Replacements in an antibody Fv directed at UPF0122 protein VUQ09_04115

The target was UPF0122 protein VUQ09_04115: MQLEKTLKMNMLFDFYGELLTNKQQDYLHYYYREDYSLGEIAEQTGVTRQAVFDNIRRSEALLNDYEQSLQLYKKNKERQQKMNQLRTYIDKHYDQDQTLQALVRALK

The starting Fv, numbered sequentially along its heavy (H:) and light (L:) chains, was: VH: QVQLVQSGAEVKKPGASVKVSCKAFGYTFTESFIHWVRQAPGQGLEWVGWINPRSGLTHYAQKFQGRVTMTRDTSISTAYMELSRLRSDDTAVYYCARHPLKSGQTIESWGQGTMVTVSS VL: DIQMTQSPSSVSASVGDRVTIACQASQKILSYLNWYQQRPGKAPQLLIYKASSLQSGVPSRFSGSGSGTDFTLTINSLQPEDFATYYCQQVWDRPFTFGGGTKLEIK

Predicted starting complex, target first:
């Protein structure tokens, strides 16, 4: 569950991180990408641990609001599912078509 | 050869609205924020707000909240800033500026500015 | 809001001089500070971003330094075309505020 939240937050950050301020991006990057503790971020940025926590919580809420409006994460998941179905079908029925296999492989 | 070309000067009366345009050339319009910054005659620069042209999401400085609206038309690569209920202290040059969304980028290109004069 | 204080408000200097301009933020902004040059009647132009990174096409006589709250723009060997007003801007958190400007006058 916590791993699933972390994976989702990293994907949302990839899609929407550019909509955040540098402060929000840096806090999320340290927390989710660099695995810094709240205390370590607070020390580096010269604020309290609570201020870091509040900023991260607010940033997470904002990323979720962007996804609710734009649904890039949901659409990306659906596209990947369809690509996997296509790959499976091509592997099964067009195994000897080297051009098609190369094209499908490039999508990976 | 990134270029931002703004609409021409405007003269308005107090209480009116003005809409300034900013047409983008030489880059993919939806891959940069557009900032709006103003400068009253003889004064410094003041940040008004920004828009993400891809999503249409905006953020305005508190001073302008409720009077400014930033929009865009992605089909003609154009951003707009509308300021309503104009007063004489809104007299300024209004600039648009490009901020690429790519990591580590910042405001790097400015439009030529649009003079808005509010005469009382 | 993060307040940006520039000093001095104006400076007169001769061609060839070294000029420094200070900018102070009311809270830590790490290195998220830009410097702009604005010539009379023209739009601002980016000189320095991320406190110390020189924008492409900007002469190497310009340099930036600092982090946290205290920042400096330095112009080595002042040239006649450097007659302009200089602004700092924090790009750490919204609203992205500017300093009050420093007018550089060439003697």
């Amino acid at each position: 569950m916590q791993l699933e939240k972390t994976l989702k937050m990293n994907m949302l950050f990839d899609f929407y991180g550019e909509l955040l301020t540098n402060k929000q991006q840096d806090y999320l990057h340290y927390y989710y990408r660099e695995d810094y503790s709240l205390g370590e971020i607070a020390e580096q940025t010269g604020v309290t641990r609570q201020a870091v926590f509040d900023n991260i919580r607010r940033s997470e809420a904002l990323l979720n609001d962007y996804e609710q409006s734009l649904q890039l994460y949901k659409k990306n998941k659906e596209r990947q599912q369809k690509m996997n179905q296509l790959r499976t079908y091509i592997d099964k029925h067009y195994d000897q078509d080297q051009t098609l296999q190369a094209l499908v492989r490039a999508l990976k | 050869q990134v270029q931002l070309v703004q609409s021409g000067a405007e003269v308005k009366k107090p209480g009116a609205s003005v809409k300034v345009s900013c047409k983008a050339f030489g880059y993919t319009f939806t891959e940069s924020f557009i900032h709006w910054v103003r400068q009253a005659p003889g004064q410094g620069l003041e940040w008004v707000g920004w828009i993400n042209p891809r999503s249409g999401l905006t953020h305005y400085a508190q001073k302008f909240q409720g009077r400014v609206t930033m929009t865009r038309d992605t089909s003609i690569s154009t951003a707009y800033m509308e300021l309503s209920r104009l007063r004489s202290d809104d007299t300024a040059v209004y600039y648009c500026a490009r901020h690429p969304l790519k990591s580590g980028q910042t405001i790097e290109s400015w439009g030529q500015g649009t003079m808005v004069t509010v005469s009382s | 809001d993060i307040q940006m204080t520039q000093s001095p408000s104006s400076v007169s200097a001769s061609v060839g001089d070294r000029v420094t301009i200070a900018c102070q933020a009311s809270q830590k902004i790490l290195s998220y500070l830009n410097w702009y040059q604005q010539r009379p009647g023209k739009a601002p132009q980016l000189l320095i971003y991320k406190a110390s990174s020189l924008q492409s096409g900007v002469p190497s006589r310009f340099s930036g330094s600092g982090s946290g709250t205290d920042f400096t723009l330095t112009i080595n060997s002042l040239q006649p075309e450097d007659f302009a007003t200089y602004y700092c801007q924090q790009v750490w958190d919204r609203p992205f505020t500017f300093g009050g400007g420093t007018k550089l006058e060439i003697k």

All structures were predicted, and all changes in binding were calculated from those structures rather than measured.

Variant 1, H:L101Y/L:W92Q, was disfavored by the calculation relative to the starting Fv, which remained the working design. H:Leu101 had rested against target Glu18. L:Trp92, in CDR-L3, had covered target Asn22, Lys23, Asp26 and Tyr27 and shared a backbone hydrogen bond with Lys23. The variant could not be placed reliably, but glutamine would probably fill less of this surface than the broad indole ring.

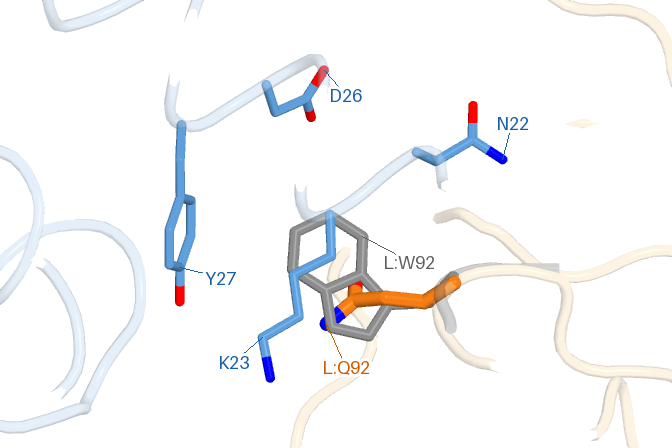
L:W92Q is overlaid on the earlier pose beside target Asn22, Lys23, Asp26 and Tyr27, with the old side chain gray, the new one orange and target residues blue. Throughout, dashed lines are the polar contacts of just the one model drawn; the text counts only contacts that most of the models share.

In variant 2, H:L101V/L:V91N/L:W92D/L:R94F, the modelled interaction got weaker. On either side of L:Trp92, L:Val91 had made a backbone hydrogen bond to target Asn22 and L:Arg94 had lain against target Thr21. No dependable pose emerged. Aspartate at L:92 removed the ring and may have put a negative charge near target Asp26, although its effect could not be separated from the others.

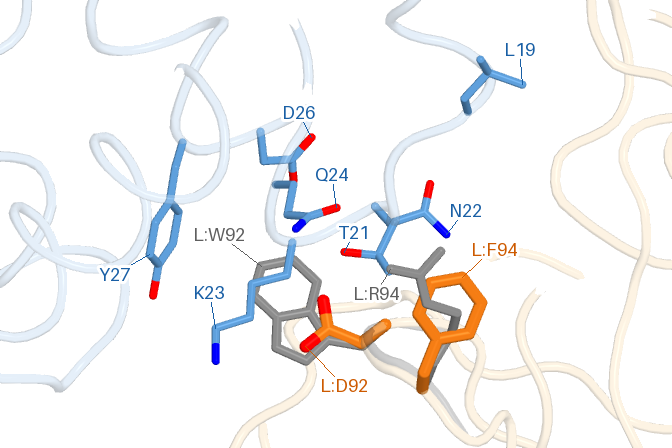
L:W92D and L:R94F are overlaid on the earlier pose near target residues including Thr21, Lys23, Asp26 and Tyr27.

Variant 3, H:S55W/H:L101I, was favored by the calculation and became the working design. In CDR-H2, H:Ser55 had reached only target Leu70, whereas tryptophan spanned Leu19 and Leu70. H:Ile101 met target Glu18 as leucine had. Better coverage of the hydrophobic leucines was the likelier source of the gain, though neither replacement was tried alone.

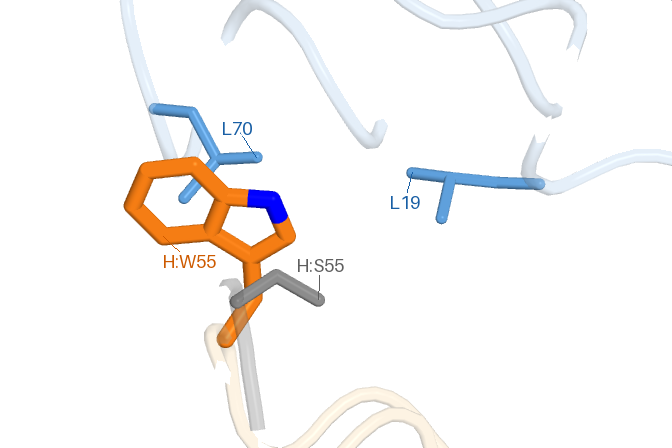
H:S55W is shown with target Leu19 and Leu70.

With variant 4, L:K28T/L:D93Y, the modelled interaction became much weaker. L:Lys28 had contacted target Gly46, and L:Asp93 had formed a salt bridge with target Lys23. The new contacts were uncertain, but a bulky, neutral tyrosine could not supply that charge pairing, which plausibly contributed to the decline.

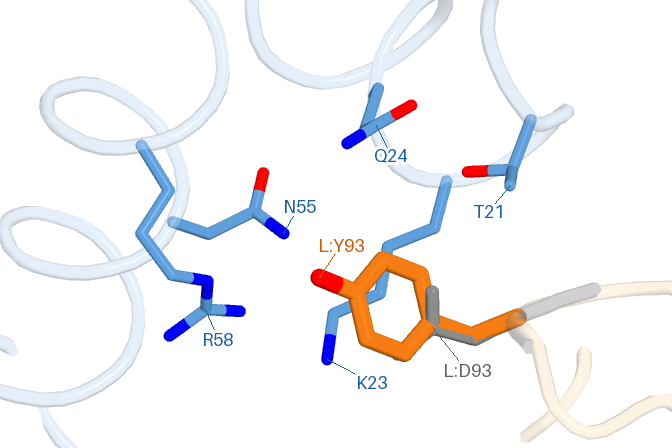
L:D93Y is superimposed on the earlier pose with target Thr21, Lys23, Gln24, Asn55 and Arg58.

The calculation strongly disfavored variant 5, H:F33M/L:Q27R/L:Y32R/L:W92V. H:Phe33 had lain against target Leu19, while L:Gln27 had only grazed target Lys23. L:Tyr32, in CDR-L1, had contacted target Asn22 and Asp26 and hydrogen-bonded to the latter. The complex was not predicted with confidence. Removing the rings of H:Phe33, L:Tyr32 and L:Trp92 together probably cost more packing surface than the smaller or more flexible substitutes could restore.

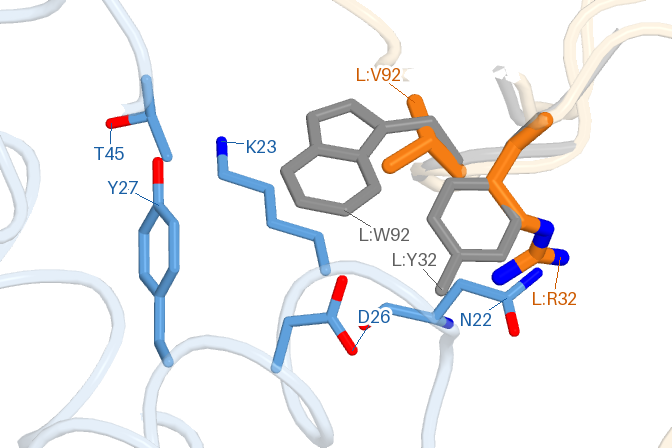
L:W92V and L:Y32R are overlaid on the earlier pose with target Asn22, Lys23, Asp26, Tyr27 and Thr45.

Variant 6, L:Y32L/L:D93Y, gave a far weaker modelled interaction. Leucine lacked the hydroxyl that L:Tyr32 had offered target Asp26, and tyrosine lacked the charge that L:Asp93 had offered target Lys23. Loss of these polar partners was a reasonable explanation, although there was no reliable structure to check it against.

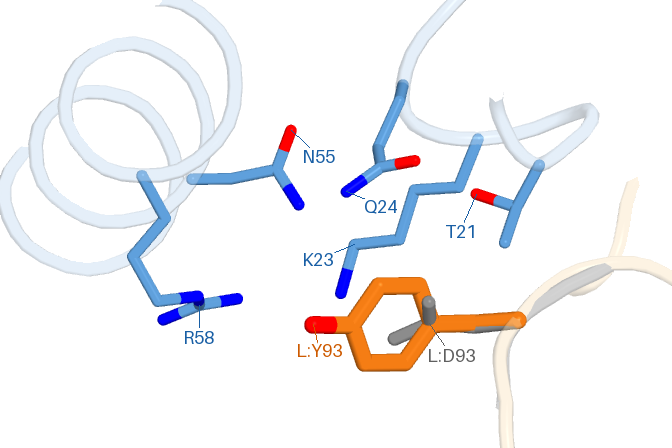
L:D93Y is laid over the earlier pose near target Thr21, Lys23, Gln24, Asn55 and Arg58.

Variant 7, H:H59R/L:W92D, was heavily disfavored by the calculation. H:His59, in CDR-H2, had touched target Leu62 and hydrogen-bonded to target Tyr66, a geometry that the longer arginine might not reproduce. The light-chain replacement again traded the indole for a small acid beside target Asp26. Either could have been costly, and the variant's placement remained unresolved.

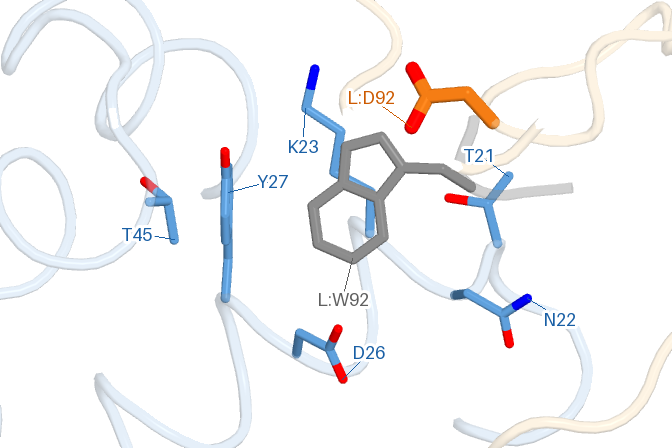
L:W92D is shown with target Thr21, Asn22, Lys23, Asp26, Tyr27 and Thr45.

In variant 8, H:K102G/L:R94D, the modelled interaction got much stronger, and both replacements entered the working design. H:Lys102, in CDR-H3, had made no lasting contact, whereas glycine formed a backbone hydrogen bond to target Glu18. Nearby, H:Gly104 gained a backbone hydrogen bond to target Asn22, and in CDR-H2, H:Trp50 and H:Leu57 settled against target Leu19. The flexibility of glycine may have let the loop fit more closely. L:Asp94 kept the contact with target Thr21, so any contribution from the charge reversal was not evident in its contacts.

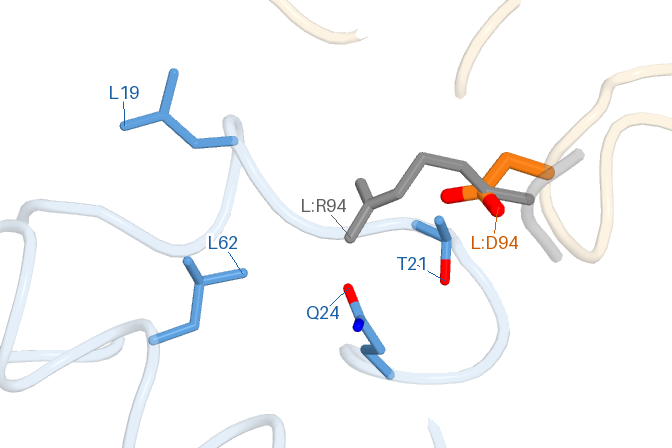
L:R94D is shown with target Leu19, Thr21, Gln24 and Leu62.

Variant 9, L:Y32F/L:D93N, was strongly disfavored by the calculation. Both replacements roughly preserved shape, but they removed the hydroxyl directed at target Asp26 and the charge paired with target Lys23. No trustworthy pose was obtained. The result suggested that shape alone was insufficient at one or both positions.

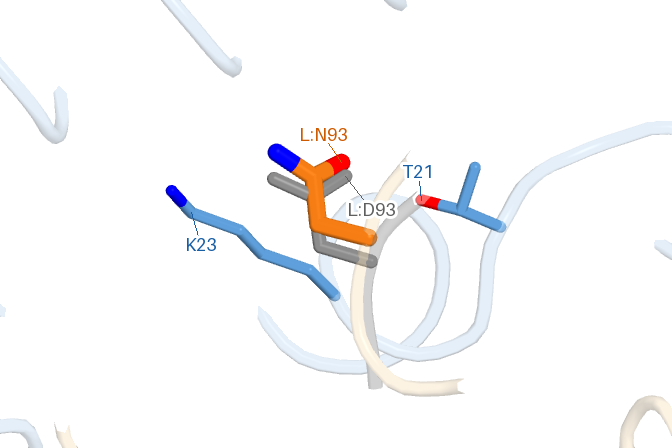
L:D93N is shown with target Thr21 and Lys23.

For variant 10, H:I101V/L:Y32V, the modelled interaction weakened sharply. H:Val101 still met target Glu18. L:Val32 kept its contact with target Asn22 but lost both the packing and the hydrogen bond with target Asp26. This pointed to the light-chain replacement, since valine had neither the reach nor the polar tip of tyrosine.

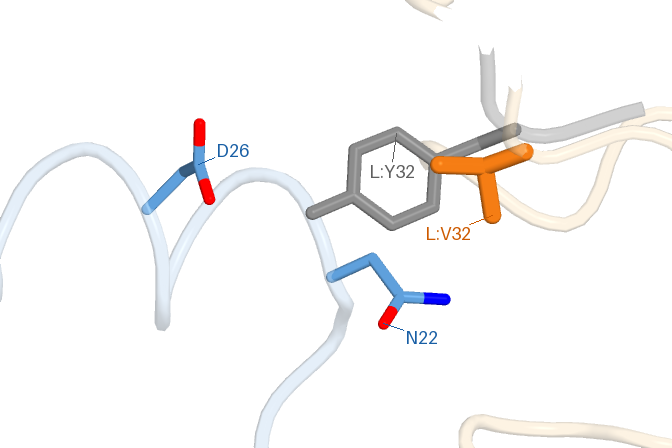
L:Y32V is shown with target Asn22 and Asp26.

Variant 11, H:W50Y/L:V91Y, was disfavored by a wide margin in the calculation. H:Trp50 had packed against target Leu19, whereas tyrosine hydrogen-bonded to that residue's backbone. L:Tyr91 retained the backbone hydrogen bond to target Asn22, but H:Gly104 lost its own bond to the same residue. The new hydrogen bond and an added contact between H:Leu57 and target Leu70 apparently failed to offset these losses.

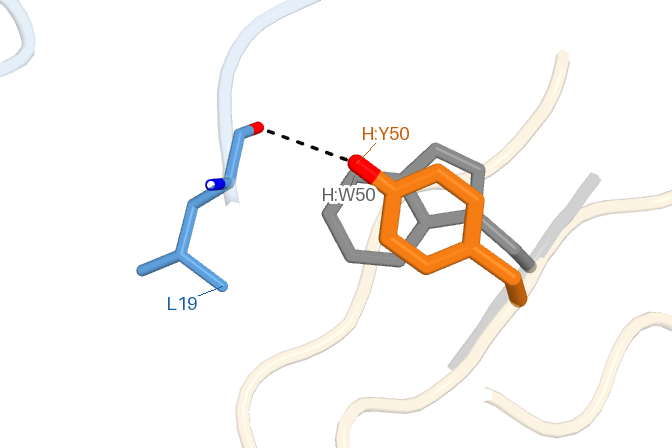
H:W50Y is shown with target Leu19.

Variant 12, H:G104N/L:L30R, left the modelled interaction essentially unchanged and was not carried forward. H:Asn104 preserved the backbone hydrogen bond to target Asn22. L:Leu30 had only brushed target Asp26, and arginine formed a salt bridge with it. The contacts did not explain why this brought no net gain, though the cost of desolvating charged groups can cancel the benefit of pairing them.

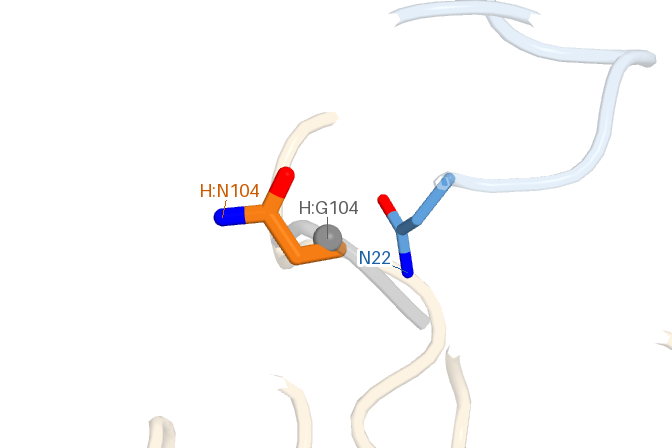
H:G104N is shown with target Asn22.

In variant 13, L:K28Y/L:D93H, the modelled interaction was far weaker. L:Lys28 had skimmed target Thr45 and Gly46, and tyrosine rested more fully on Thr45. L:His93 hydrogen-bonded to target Thr21 and contacted Thr21, Lys23 and Gln24, while L:Trp92 gained a backbone hydrogen bond with target Asn22. The salt bridge to Lys23 was gone, however, and seemed to have been worth more than these additions.

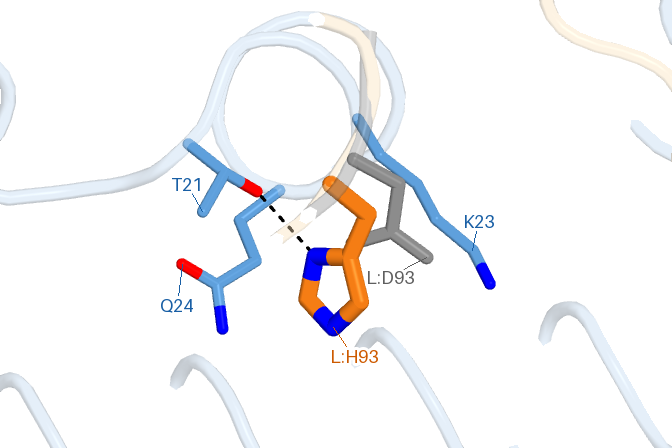
L:D93H is shown with target Thr21, Lys23 and Gln24.

The calculation heavily disfavored variant 14, L:Y32Q/L:D93N. L:Gln32 touched and hydrogen-bonded to target Asn22 but no longer engaged Asp26. L:Asn93 stayed against target Lys23 and hydrogen-bonded to Thr21, without the salt bridge. Both amides thus found new partners, which appeared to be poor substitutes for the original ones.

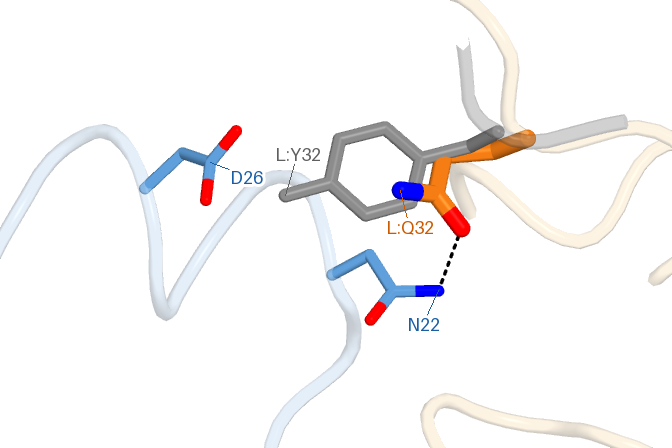
L:Y32Q is shown with target Asn22 and Asp26.

Variant 15, H:L57V/H:I101L/L:L30D/L:V91N, strengthened the modelled interaction and became the working design. H:Val57 kept the contacts with target Leu19 and Tyr66, the restored H:Leu101 stayed on target Glu18, and L:Asn91 kept the backbone hydrogen bond to target Asn22. H:Gln105 now lay against target Thr21 and Asn22, while L:Phe96 lost touch with Thr21. L:Asp30 brought a like charge close to target Asp26, normally a liability. The repacking around H:Gln105 may have helped, but the replaced residues' own contacts did not explain the gain.

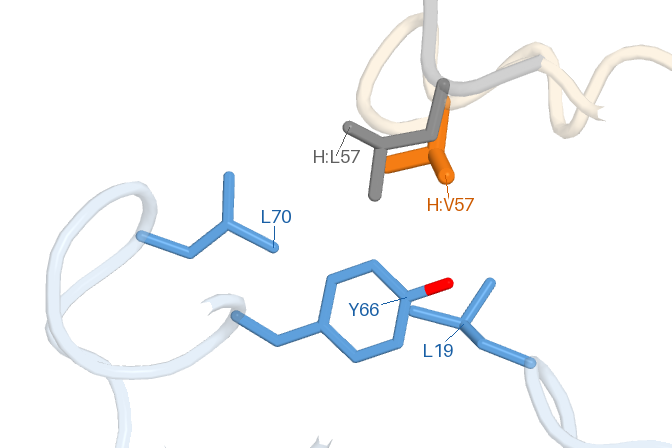
H:L57V is shown with target Leu19, Tyr66 and Leu70.

With variant 16, H:G104E/L:W92L, the modelled interaction got much weaker. H:Gly104 had bonded to target Asn22 through its backbone, and L:Trp92 had covered the adjoining surface. The prediction did not settle on a binding geometry. Since asparagine had been tolerated at H:104, the mere presence of a side chain there was a less likely cause than the added charge or the loss of the indole.

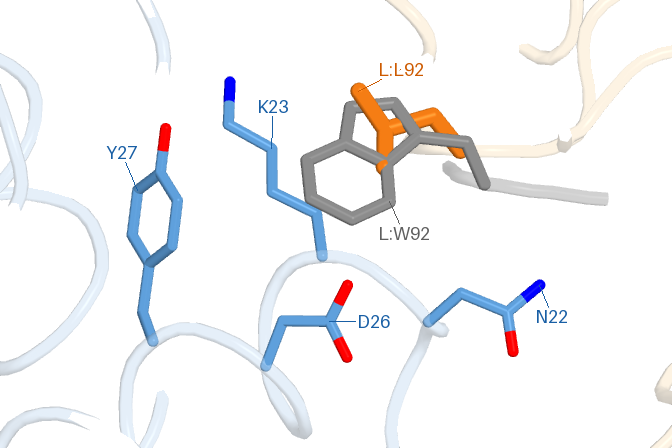
L:W92L is shown with target Asn22, Lys23, Asp26 and Tyr27.

Variant 17, H:H99K/L:K28Q/L:D93Q/L:D94T, was strongly disfavored by the calculation. H:His99 had made only glancing contact with target Glu18, as had L:Lys28 with target Thr45 and Gly46, while L:Asp94 had rested on target Thr21. The new arrangement could not be established. Loss of the salt bridge between L:Asp93 and target Lys23 fitted the earlier results, although the other replacements may have contributed.

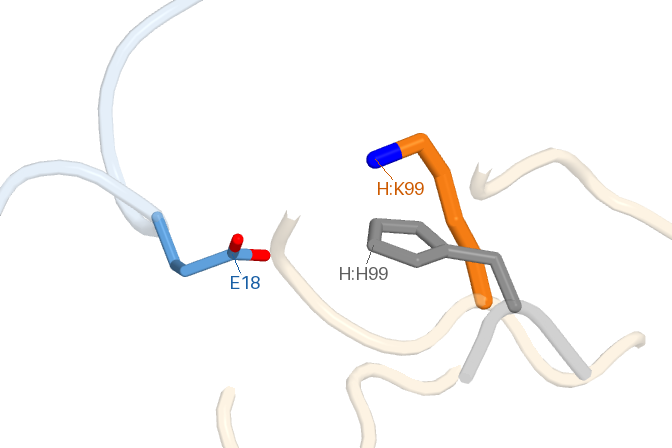
H:H99K is superimposed on the earlier pose beside target Glu18.

Variant 18, H:N52S/H:W55Y/H:V57I/H:L101V, was neither favored nor disfavored by the calculation, and the working design was kept. H:Tyr55 covered target Leu19, Leu70 and Leu72 as tryptophan had. H:Ile57 still met target Leu19 and Tyr66, and H:Val101 still met target Glu18. The shorter H:Ser52 scarcely reached Leu19, against which asparagine had packed, and H:Gln105 lost its contact with target Asn22. This region appeared to accept side chains of similar character.

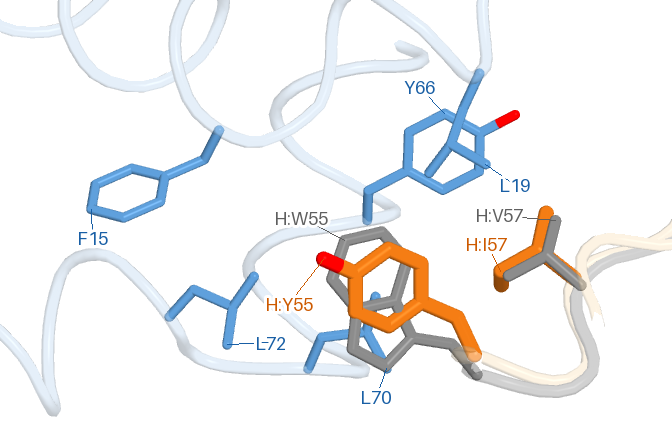
H:W55Y and H:V57I are shown with target Phe15, Leu19, Tyr66, Leu70 and Leu72.

The best design overall was variant 15, whose modelled interaction was much stronger than that of the starting Fv and whose interface was predicted with confidence. It differed from the start by H:S55W/H:L57V/H:K102G/L:L30D/L:V91N/L:R94D.

Its sequence was: VH: QVQLVQSGAEVKKPGASVKVSCKAFGYTFTESFIHWVRQAPGQGLEWVGWINPRWGVTHYAQKFQGRVTMTRDTSISTAYMELSRLRSDDTAVYYCARHPLGSGQTIESWGQGTMVTVSS VL: DIQMTQSPSSVSASVGDRVTIACQASQKIDSYLNWYQQRPGKAPQLLIYKASSLQSGVPSRFSGSGSGTDFTLTINSLQPEDFATYYCQQNWDDPFTFGGGTKLEIK

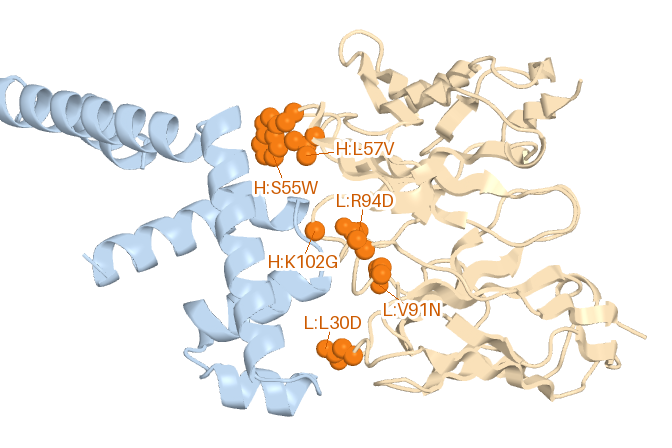
The whole final complex is shown with the target pale blue, the binder pale orange and the side chains that differ from the start as orange spheres.

Because replacements were always made in groups, the preferences at individual positions were inferred. Against the polar target helix bearing Asn22, Lys23, Asp26 and Tyr27, the predictions favored a broad aromatic ring at L:Trp92, a negative charge at L:Asp93 to pair with Lys23, and a hydroxyl-bearing ring at L:Tyr32 to reach Asp26. Against the hydrophobic patch of target Leu19, Tyr66, Leu70 and Leu72, they favored an aromatic residue at H:55 and a branched aliphatic one at H:57, with H:Phe33 and H:Trp50 retained on Leu19.

Around target Glu18 to Asn22, the predictions accepted leucine, isoleucine or valine at H:101 and favored glycine at H:102 together with aspartate at L:94. Hydrogen bonds involving the backbone held this stretch: H:Gly102 to Glu18, H:Gln105 to the main chain of Leu20, and H:Gly104 and L:Asn91 to Asn22. Either charge was tolerated at L:30. The changes to avoid were the paired tyrosines at H:50 and L:91 and, above all, replacement of L:Tyr32, L:Trp92 or L:Asp93. Every variant that altered one of those three was disfavored by the calculation, even when the substitute was similar in shape or made new contacts.